The starting design is a 75-residue helical minibinder that rests its second and third helices against the bacterial chemotaxis protein CheW, from Burkholderiales. All structures and binding outcomes here are computed predictions, with no affinity measurements behind them.

Target sequence: MSSTDIALRGQTELSTTQSPATRQYLSFRLGAEEYGIDILRVQEIRSYEAPTRVAYAPDFMKGVVNLRGAIVPIIDLRLCMGGQAEYDSSTVVIVLNVRSRVMGVVVDSVSDVLELDPASIKPAPEVSSSMDTRFITGISRVGERMLILMDIQGLMSSEQMGLA

Starting binder: SKEYFEKLLKKIAKELRKERKKKPKSSFLSKLFKVRRELLEIAESEEDSEELERLVQDFIAKEIKEALKYYKKRQ

Predicted starting complex, target first:
């Protein structure tokens, strides 16, 4: 039982003081666009398997799954944006937890974990993305990439999406 | 203690890297989030829980990023 040895590499990131803390985001793709969500809101990532259908639900509501006794709705974000949804080995479900509410979102693929300075986040231009701006908190440039940051709390509370 | 926790994270990192070589991408990512949950539970029971929780979050975020790089090169 030799579980007592712990060493952290890259400790220099833990020495910052008196600065706004950077936040870590899980990035993922929806079509040609790259989106980010606060990784602290991500409960797990799973491969896509067809969930249990819900009668009379809109097409983007793929169904529900049982996760450890909880019934979790599965929403396909690609269909929410009015796009097409193809399912392949890259397709994943990101399970999100915000204020004890849990939902799964289907995305084309997960891409990266990115550390963003909150000061670098700018308001999203109106009509500049495929996602309804009510579900966007901002945009940030990361190198040559543009990351669209999702408002997960707003998404989970949306009466328009039938989740409230 | 912090020293104990850092030693635990190092050991876990070595085992995770071995498992990464054996598992498909989605399965391994799922494992990382399960490990995060377990480590956060341990950190919550400790005297300096806030610092330990930050260490867990940073550790897991790093392992997720490394895993995504690993699988991208192999696909």
């Amino acid at each position: 039982m030799s579980s007592t040895d712990i060493a952290l590499r890259g400790q220099t990131e833990l020495s910052t003081t008196q600065s706004p803390a950077t936040r870590q985001y899980l990035s993922f793709r929806l079509g040609a666009e790259e989106y980010g969500i606060d990784i602290l809101r991500v409960q797990e990532i799973r491969s896509y398997e067809a969930p249990t259908r819900v009668a009379y639900a809109p097409d983007f509501m793929k169904g529900v799954v049982n996760l450890r006794g909880a019934i979790v709705p599965i929403i396909d974000l690609r269909l929410c944006m009015g796009g097409q949804a193809e399912y392949d080995s890259s397709t994943v479900v990101i399970v999100l937890n915000v204020r004890s509410r849990v939902m799964g979102v289907v995305v084309d693929s997960v891409s990266d974990v990115l550390e963003l300075d909150p000061a670098s986040i700018k308001p999203a231009p109106e009509v500049s993305s495929s996602m309804d701006t009510r579900f966007i908190t901002g945009i940030s440039r990361v190198g040559e990439r543009m990351l669209i940051l999702m408002d997960i709390q707003g998404l989970m509370s949306s009466e328009q999406m039938g989740l409230a | 203690s912090k020293e104990y926790f850092e030693k635990l994270l190092k050991k876990i990192a070595k085992e995770l890297r071995k498992e990464r070589k054996k598992k498909p991408k989605s399965s391994f990512l799922s494992k990382l989030f399960k490990v995060r949950r377990e480590l956060l539970e341990i950190a919550e029971s400790e005297e300096d829980s806030e610092e330990l929780e930050r260490l867990v979050q940073d550790f897991i975020a790093k392992e997720i990023k490394e895993a995504l790089k690993y699988y991208k090169k192999r696909q």

On binder helix 2, Ser26 touches target Ser47, Leu29 meets target Ile45, and Phe33 covers the target stretch from Val42 to Ile45. Binder Arg36 hydrogen-bonds to the backbone of target Ile39 and Val42, while binder Arg37 lies near the like-charged target Arg68.

On helix 3, Gln57 rests against target Leu40, Ile64 against target Val113, and Leu68 against target Asp112. Binder Lys65 forms a salt bridge with Asp112 and both touches Val113 and hydrogen-bonds to its backbone. Each variant is made from the running best, initially this design, and compared with it.

## Variant 1: K7Y + L68M

K7Y + L68M appears strongly detrimental to predicted binding, and the binder cannot be placed reliably. Binder Lys7, on helix 1, has no stable target contact, whereas Leu68 lies against target Asp112. Trading branched leucine for flexible methionine may loosen that fit, although the two swaps cannot be separated.

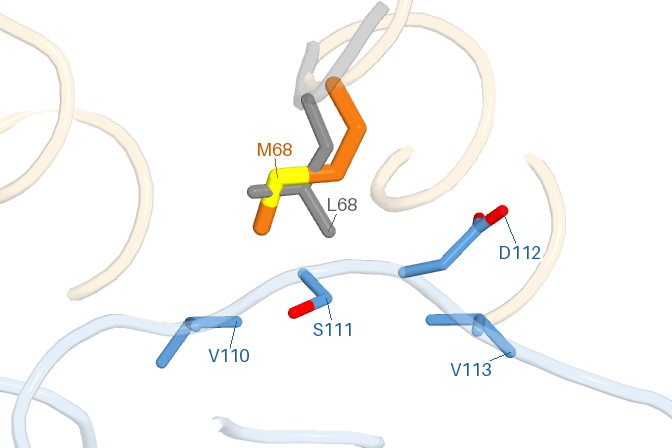
L68M beside target Val110 to Val113, with the old side chain gray, the new one orange and target residues blue. Dashes in these pictures mark polar contacts in a single prediction; the discussion ignores those that don't recur across predictions.

## Variant 2: F33N + L55M

Carrying F33N + L55M, the binder forms a far weaker predicted interaction than the running best, with no dependable pose. Binder Leu55 lies outside the interface, so the likelier cause is the loss of Phe33. A small, polar asparagine would cover little of target Val42 to Ile45.

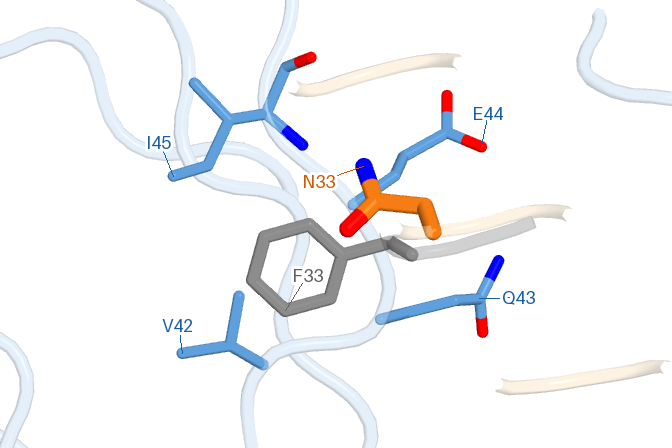
F33N laid onto the earlier pose, beside target Val42, Gln43, Glu44 and Ile45.

## Variant 3: L9F

The computed verdict on L9F is inconsequential. The pose shifts, but neither leucine nor phenylalanine at this helix 1 position makes lasting contact with the target. The swap is not kept.

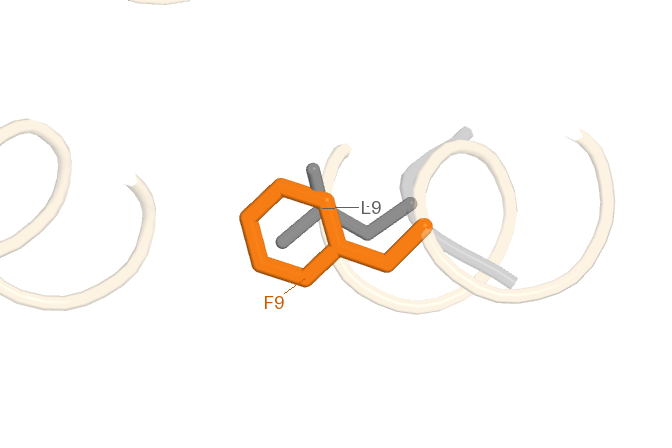
L9F, with the old binder laid onto the new pose and no target residue close enough to draw.

## Variant 4: E6W + F33I

E6W + F33I likely makes a much poorer binder than the running best, and its predicted placement is uncertain. Binder Glu6 is off the interface, which again points to Phe33. Isoleucine keeps the hydrophobic character, so the ring's breadth may matter, though the added tryptophan could also contribute.

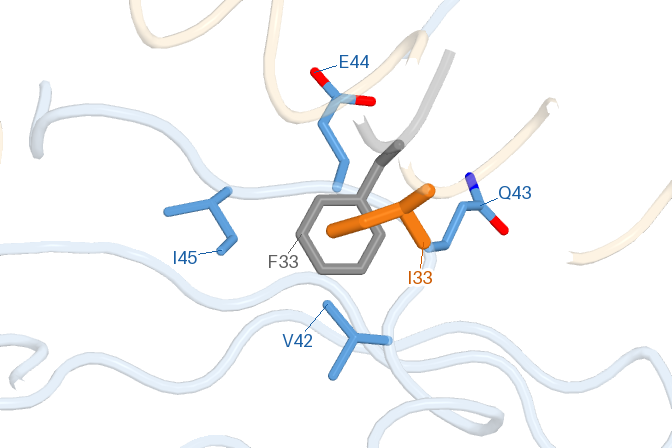
F33I beside target Val42, Gln43, Glu44 and Ile45.

## Variant 5: R36T

With R36T, the binder is predicted to grip the target worse, and no clear pose emerges. Binder Arg36 donates hydrogen bonds to the backbone of target Ile39 and Val42, which threonine is probably too short to reach. As a single swap, it ties the loss to this position.

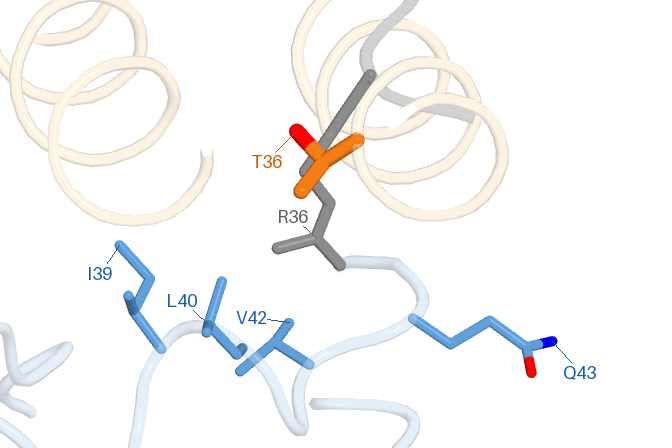
R36T beside target Ile39, Leu40, Val42 and Gln43.

## Variant 6: K7N + Q57L

K7N + Q57L appears inconsequential for predicted binding. Binder position 7 stays off the interface, and Leu57 touches target Leu40 as glutamine did. In a shifted pose, binder Ser26 gains target Arg46, Phe33 gains target Ile39, and Asp58 hydrogen-bonds to target Gln24, while Lys65 stops packing against target Val113. These changes may offset one another, and neither swap is kept.

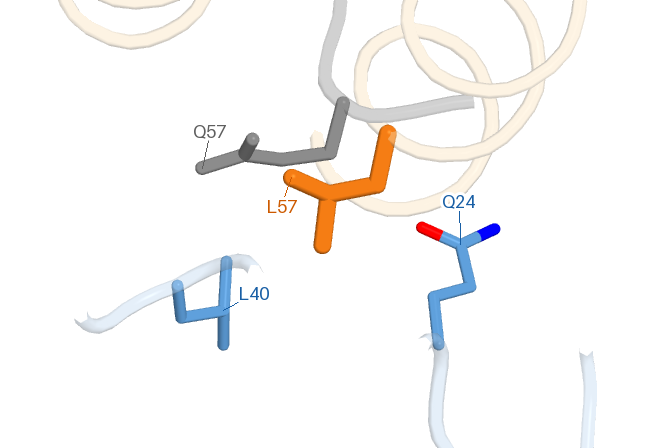
Q57L beside target Gln24 and Leu40.

## Variant 7: S26V

Carrying S26V, the binder forms a far stronger predicted interaction than the running best. Binder Ser26 touches only target Ser47, whereas valine, in a shifted pose, lies against both Arg46 and Ser47. Its branched, nonpolar side chain plausibly fits this strand more snugly than a small hydroxyl does. This variant becomes the running best.

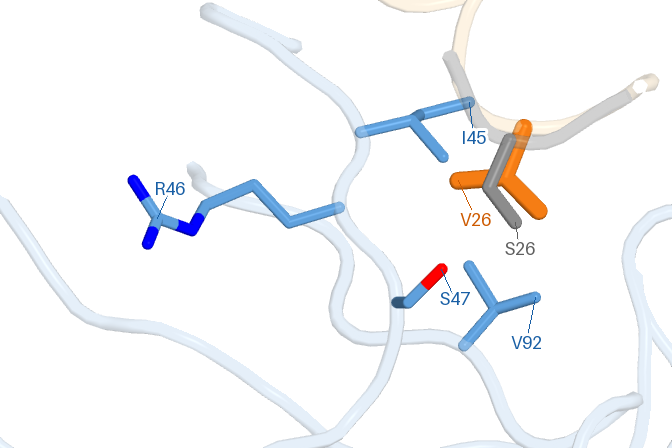
S26V beside target Ile45, Arg46, Ser47 and Val92.

## Variant 8: V26E + L68Y

The computed verdict on V26E + L68Y is strongly detrimental, with no trustworthy pose. Glutamate puts a charge where binder Val26 fits against target Arg46 and Ser47, and the nearby arginine does not rescue the variant. Tyrosine adds bulk where binder Leu68 now spans target Val110, Ser111 and Asp112. Either swap could be responsible.

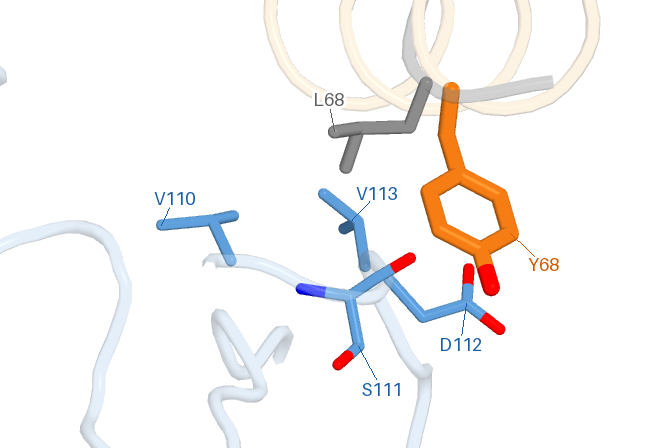
L68Y laid onto the earlier pose, beside target Val110 to Val113.

## Variant 9: Q57E + K72R

Q57E + K72R likely makes a better binder than the running best, by prediction. Binder Glu57 keeps the contact with target Leu40, and Arg72 hydrogen-bonds to the backbone of target Ser111, where lysine had no lasting contact. Binder Arg36 meanwhile loses its bond to target Ile39 but keeps the one to Val42. The reach of the new guanidinium group may explain the gain, but neither swap is tested alone. Both are carried forward.

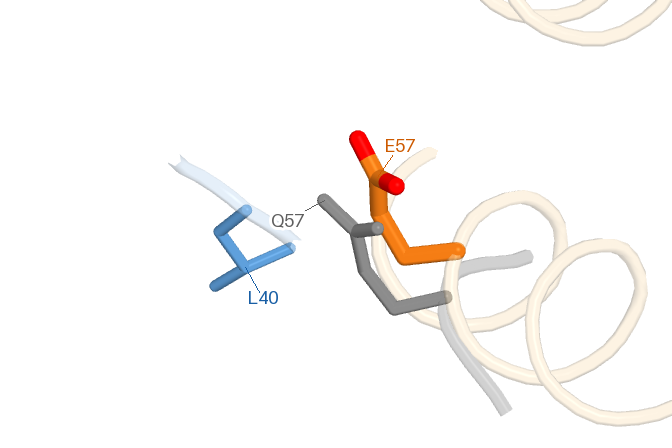
Q57E beside target Leu40.

## Variant 10: F33I + R36M

With F33I + R36M, the binder is expected to grip the target much worse, and the model finds no reliable placement. The pair removes the binder's ring from target Val42, Glu44 and Ile45, along with its hydrogen bond to the Val42 backbone. Methionine is long, but its side chain cannot donate such a bond.

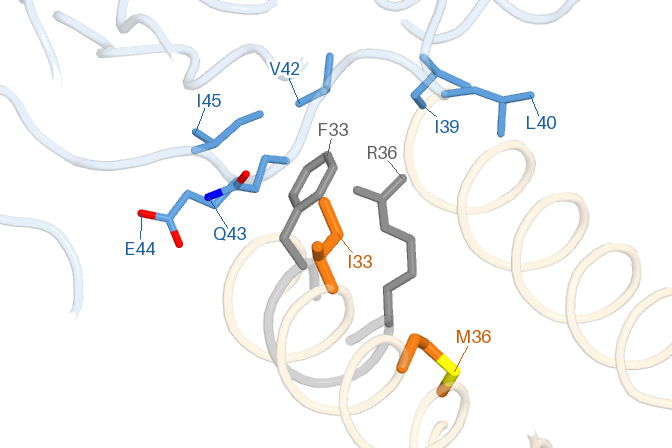
F33I + R36M laid onto the earlier pose, beside target Ile39, Leu40 and Val42 to Ile45.

## Variant 11: R36W + R37K

R36W + R37K appears strongly detrimental to predicted binding and leaves the pose unresolved. Rigid tryptophan probably cannot reproduce the bond from binder Arg36 to the target Val42 backbone. Lysine at binder position 37 remains positive, so it is unlikely to relieve any repulsion from target Arg68.

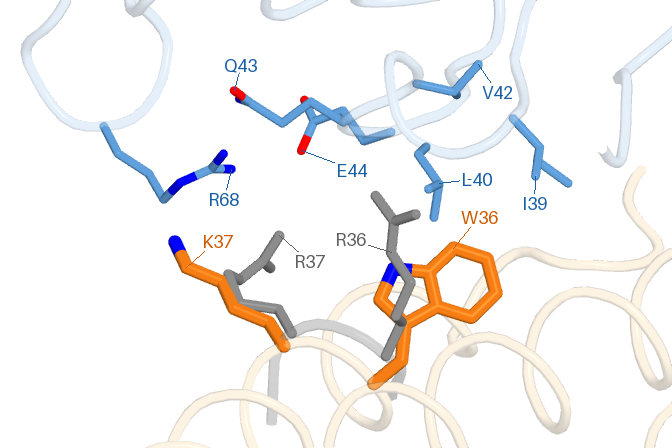
R36W + R37K laid onto the earlier pose, beside target Ile39, Leu40, Val42 to Glu44 and Arg68.

## Variant 12: R36I + I64F

Carrying R36I + I64F, the binder forms a far weaker predicted interaction than the running best and has no well-defined pose. Isoleucine at binder position 36 offers no donor for the target Val42 backbone, and phenylalanine at 64 may crowd target Val113. The share of each swap is unknown.

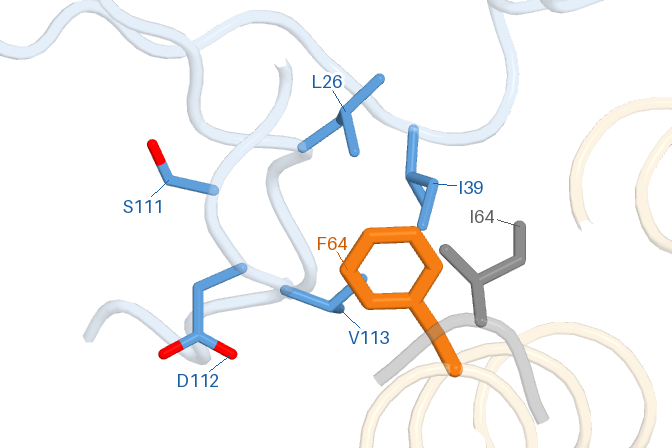
I64F beside target Leu26, Ile39 and Ser111 to Val113.

## Variant 13: K65F

The computed verdict on K65F is detrimental. Binder Phe65 still touches target Val113, but lysine's hydrogen bond to that backbone and its salt bridge with target Asp112 are gone. Binder Arg72 picks up a salt bridge with Asp112, apparently without making up the loss. Nonpolar contact alone seems insufficient at position 65.

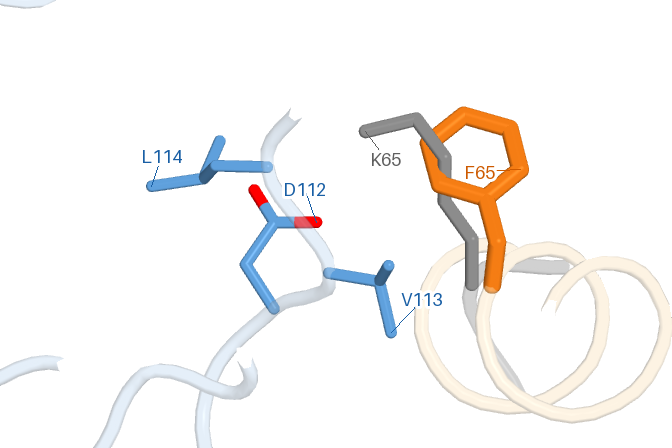
K65F beside target Asp112, Val113 and Leu114.

## Variant 14: K65W + L68V

K65W + L68V likely makes a much poorer binder than the running best, with no convincing modelled pose. Tryptophan lacks the charge that pairs binder Lys65 with target Asp112. Valine, shorter than binder Leu68, may also fall short of target Val110 to Asp112.

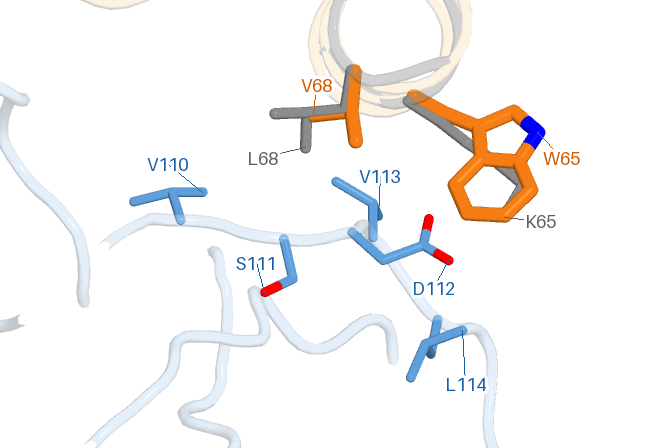
K65W + L68V laid onto the earlier pose, beside target Val110 to Leu114.

## Variant 15: K65E + L68Y

With K65E + L68Y, the binder is predicted to grip the target much worse, and its position is uncertain. Glutamate at binder position 65 would turn the attraction to target Asp112 into repulsion. Tyrosine at 68 may be too bulky for the same strand, although its effect is not isolated.

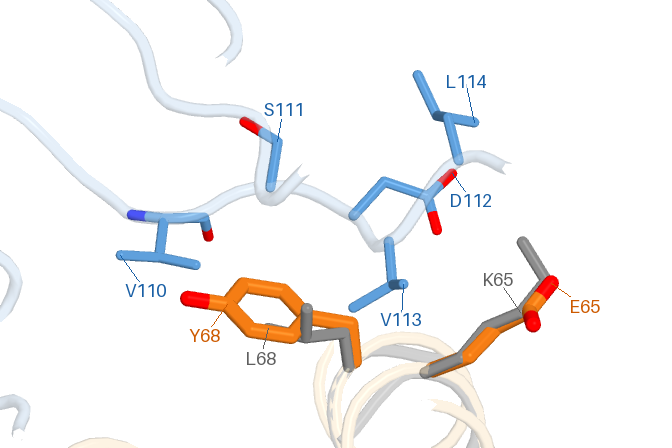
K65E + L68Y laid onto the earlier pose, beside target Val110 to Leu114.

## Variant 16: R36K + R72F

R36K + R72F appears strongly detrimental to predicted binding. In a shifted pose, binder Lys36 only grazes target Ile39 and Val42, losing arginine's bond to the Val42 backbone. Binder Phe72 makes no stable contact, so the bond to target Ser111 also disappears. Positive charge at 36 does not preserve the hydrogen bond here, suggesting that arginine's shape matters.

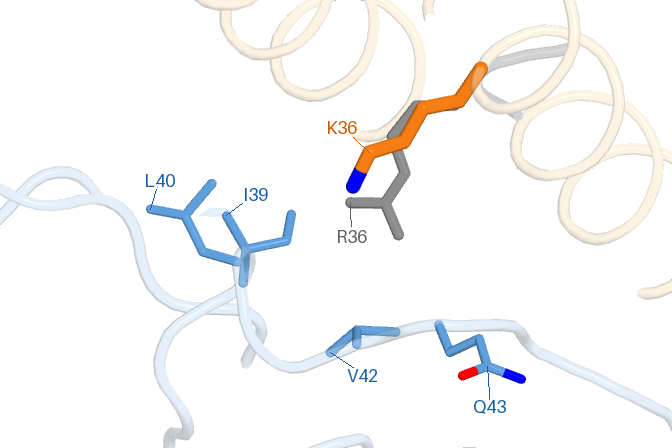
R36K beside target Ile39, Leu40, Val42 and Gln43.

## Variant 17: K31Y + I64A

Carrying K31Y + I64A, the binder forms a stronger predicted interaction than the running best. Binder position 31 stays off the interface, and Ala64 only brushes target Val113, which isoleucine packed against. Elsewhere, binder Leu29 gains contact with target Ile45, Phe33 reaches target Ile39, and Arg72 forms a salt bridge with target Asp112. The smaller alanine may let the helices settle more favorably, but an indirect effect of the tyrosine cannot be excluded. Both swaps are kept.

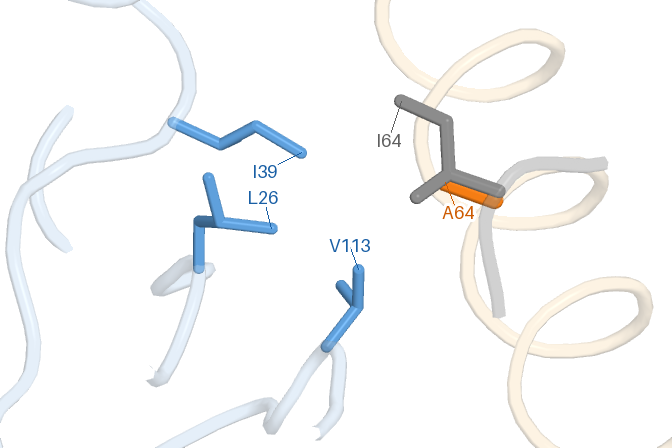
I64A beside target Leu26, Ile39 and Val113.

## The resulting design

The overall best is variant 17, which carries S26V + K31Y + Q57E + I64A + K72R. It is predicted to bind far better than the start, and its interface is modelled with confidence.

Final binder: SKEYFEKLLKKIAKELRKERKKKPKVSFLSYLFKVRRELLEIAESEEDSEELERLVEDFIAKEAKEALKYYRKRQ

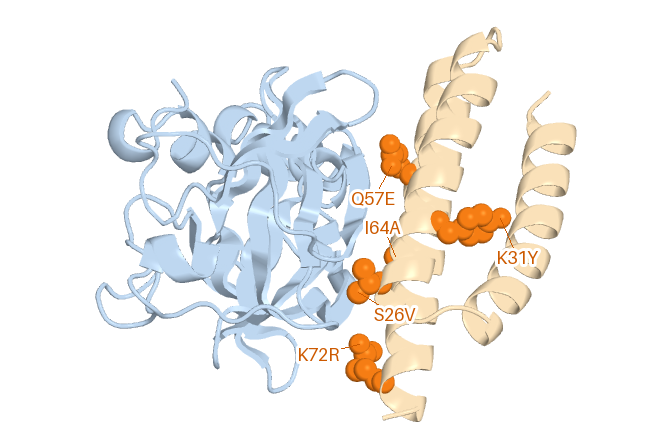
The final complex, with the target pale blue, the binder pale orange and side chains that differ from the start as orange spheres.

## What the target wants

Along target Ile39 to Ser47, the predictions favor nonpolar side chains on binder helix 2: compact Val26 against Arg46 and Ser47, Leu29 against Ile45 and Val110, and aromatic Phe33 over Ile39, Val42 and Ile45. Binder Lys25 and Ser30 add hydrogen bonds to the backbone of target Val110 and Ile45, respectively. Arginine is favored at binder position 36, where every variant replacing it fares worse, although it is not among the final model's steady contacts.

Along target Val110 to Val113, the predictions favor positive hydrogen-bond donors on binder helix 3. Lys65 and Arg72 both pair with Asp112 and bond to the neighboring backbone, with Leu68 packed between them. Alanine suffices at binder position 64, Ala61 meets target Ile39, and glutamine, leucine or glutamate at 57 can each rest on target Leu40.

The predictions argue against replacing binder Arg36 or giving up the positive charge at 65. They also disfavor shrinking Phe33, altering Leu68, putting glutamate at 26 or enlarging 64, though that evidence comes only from paired swaps.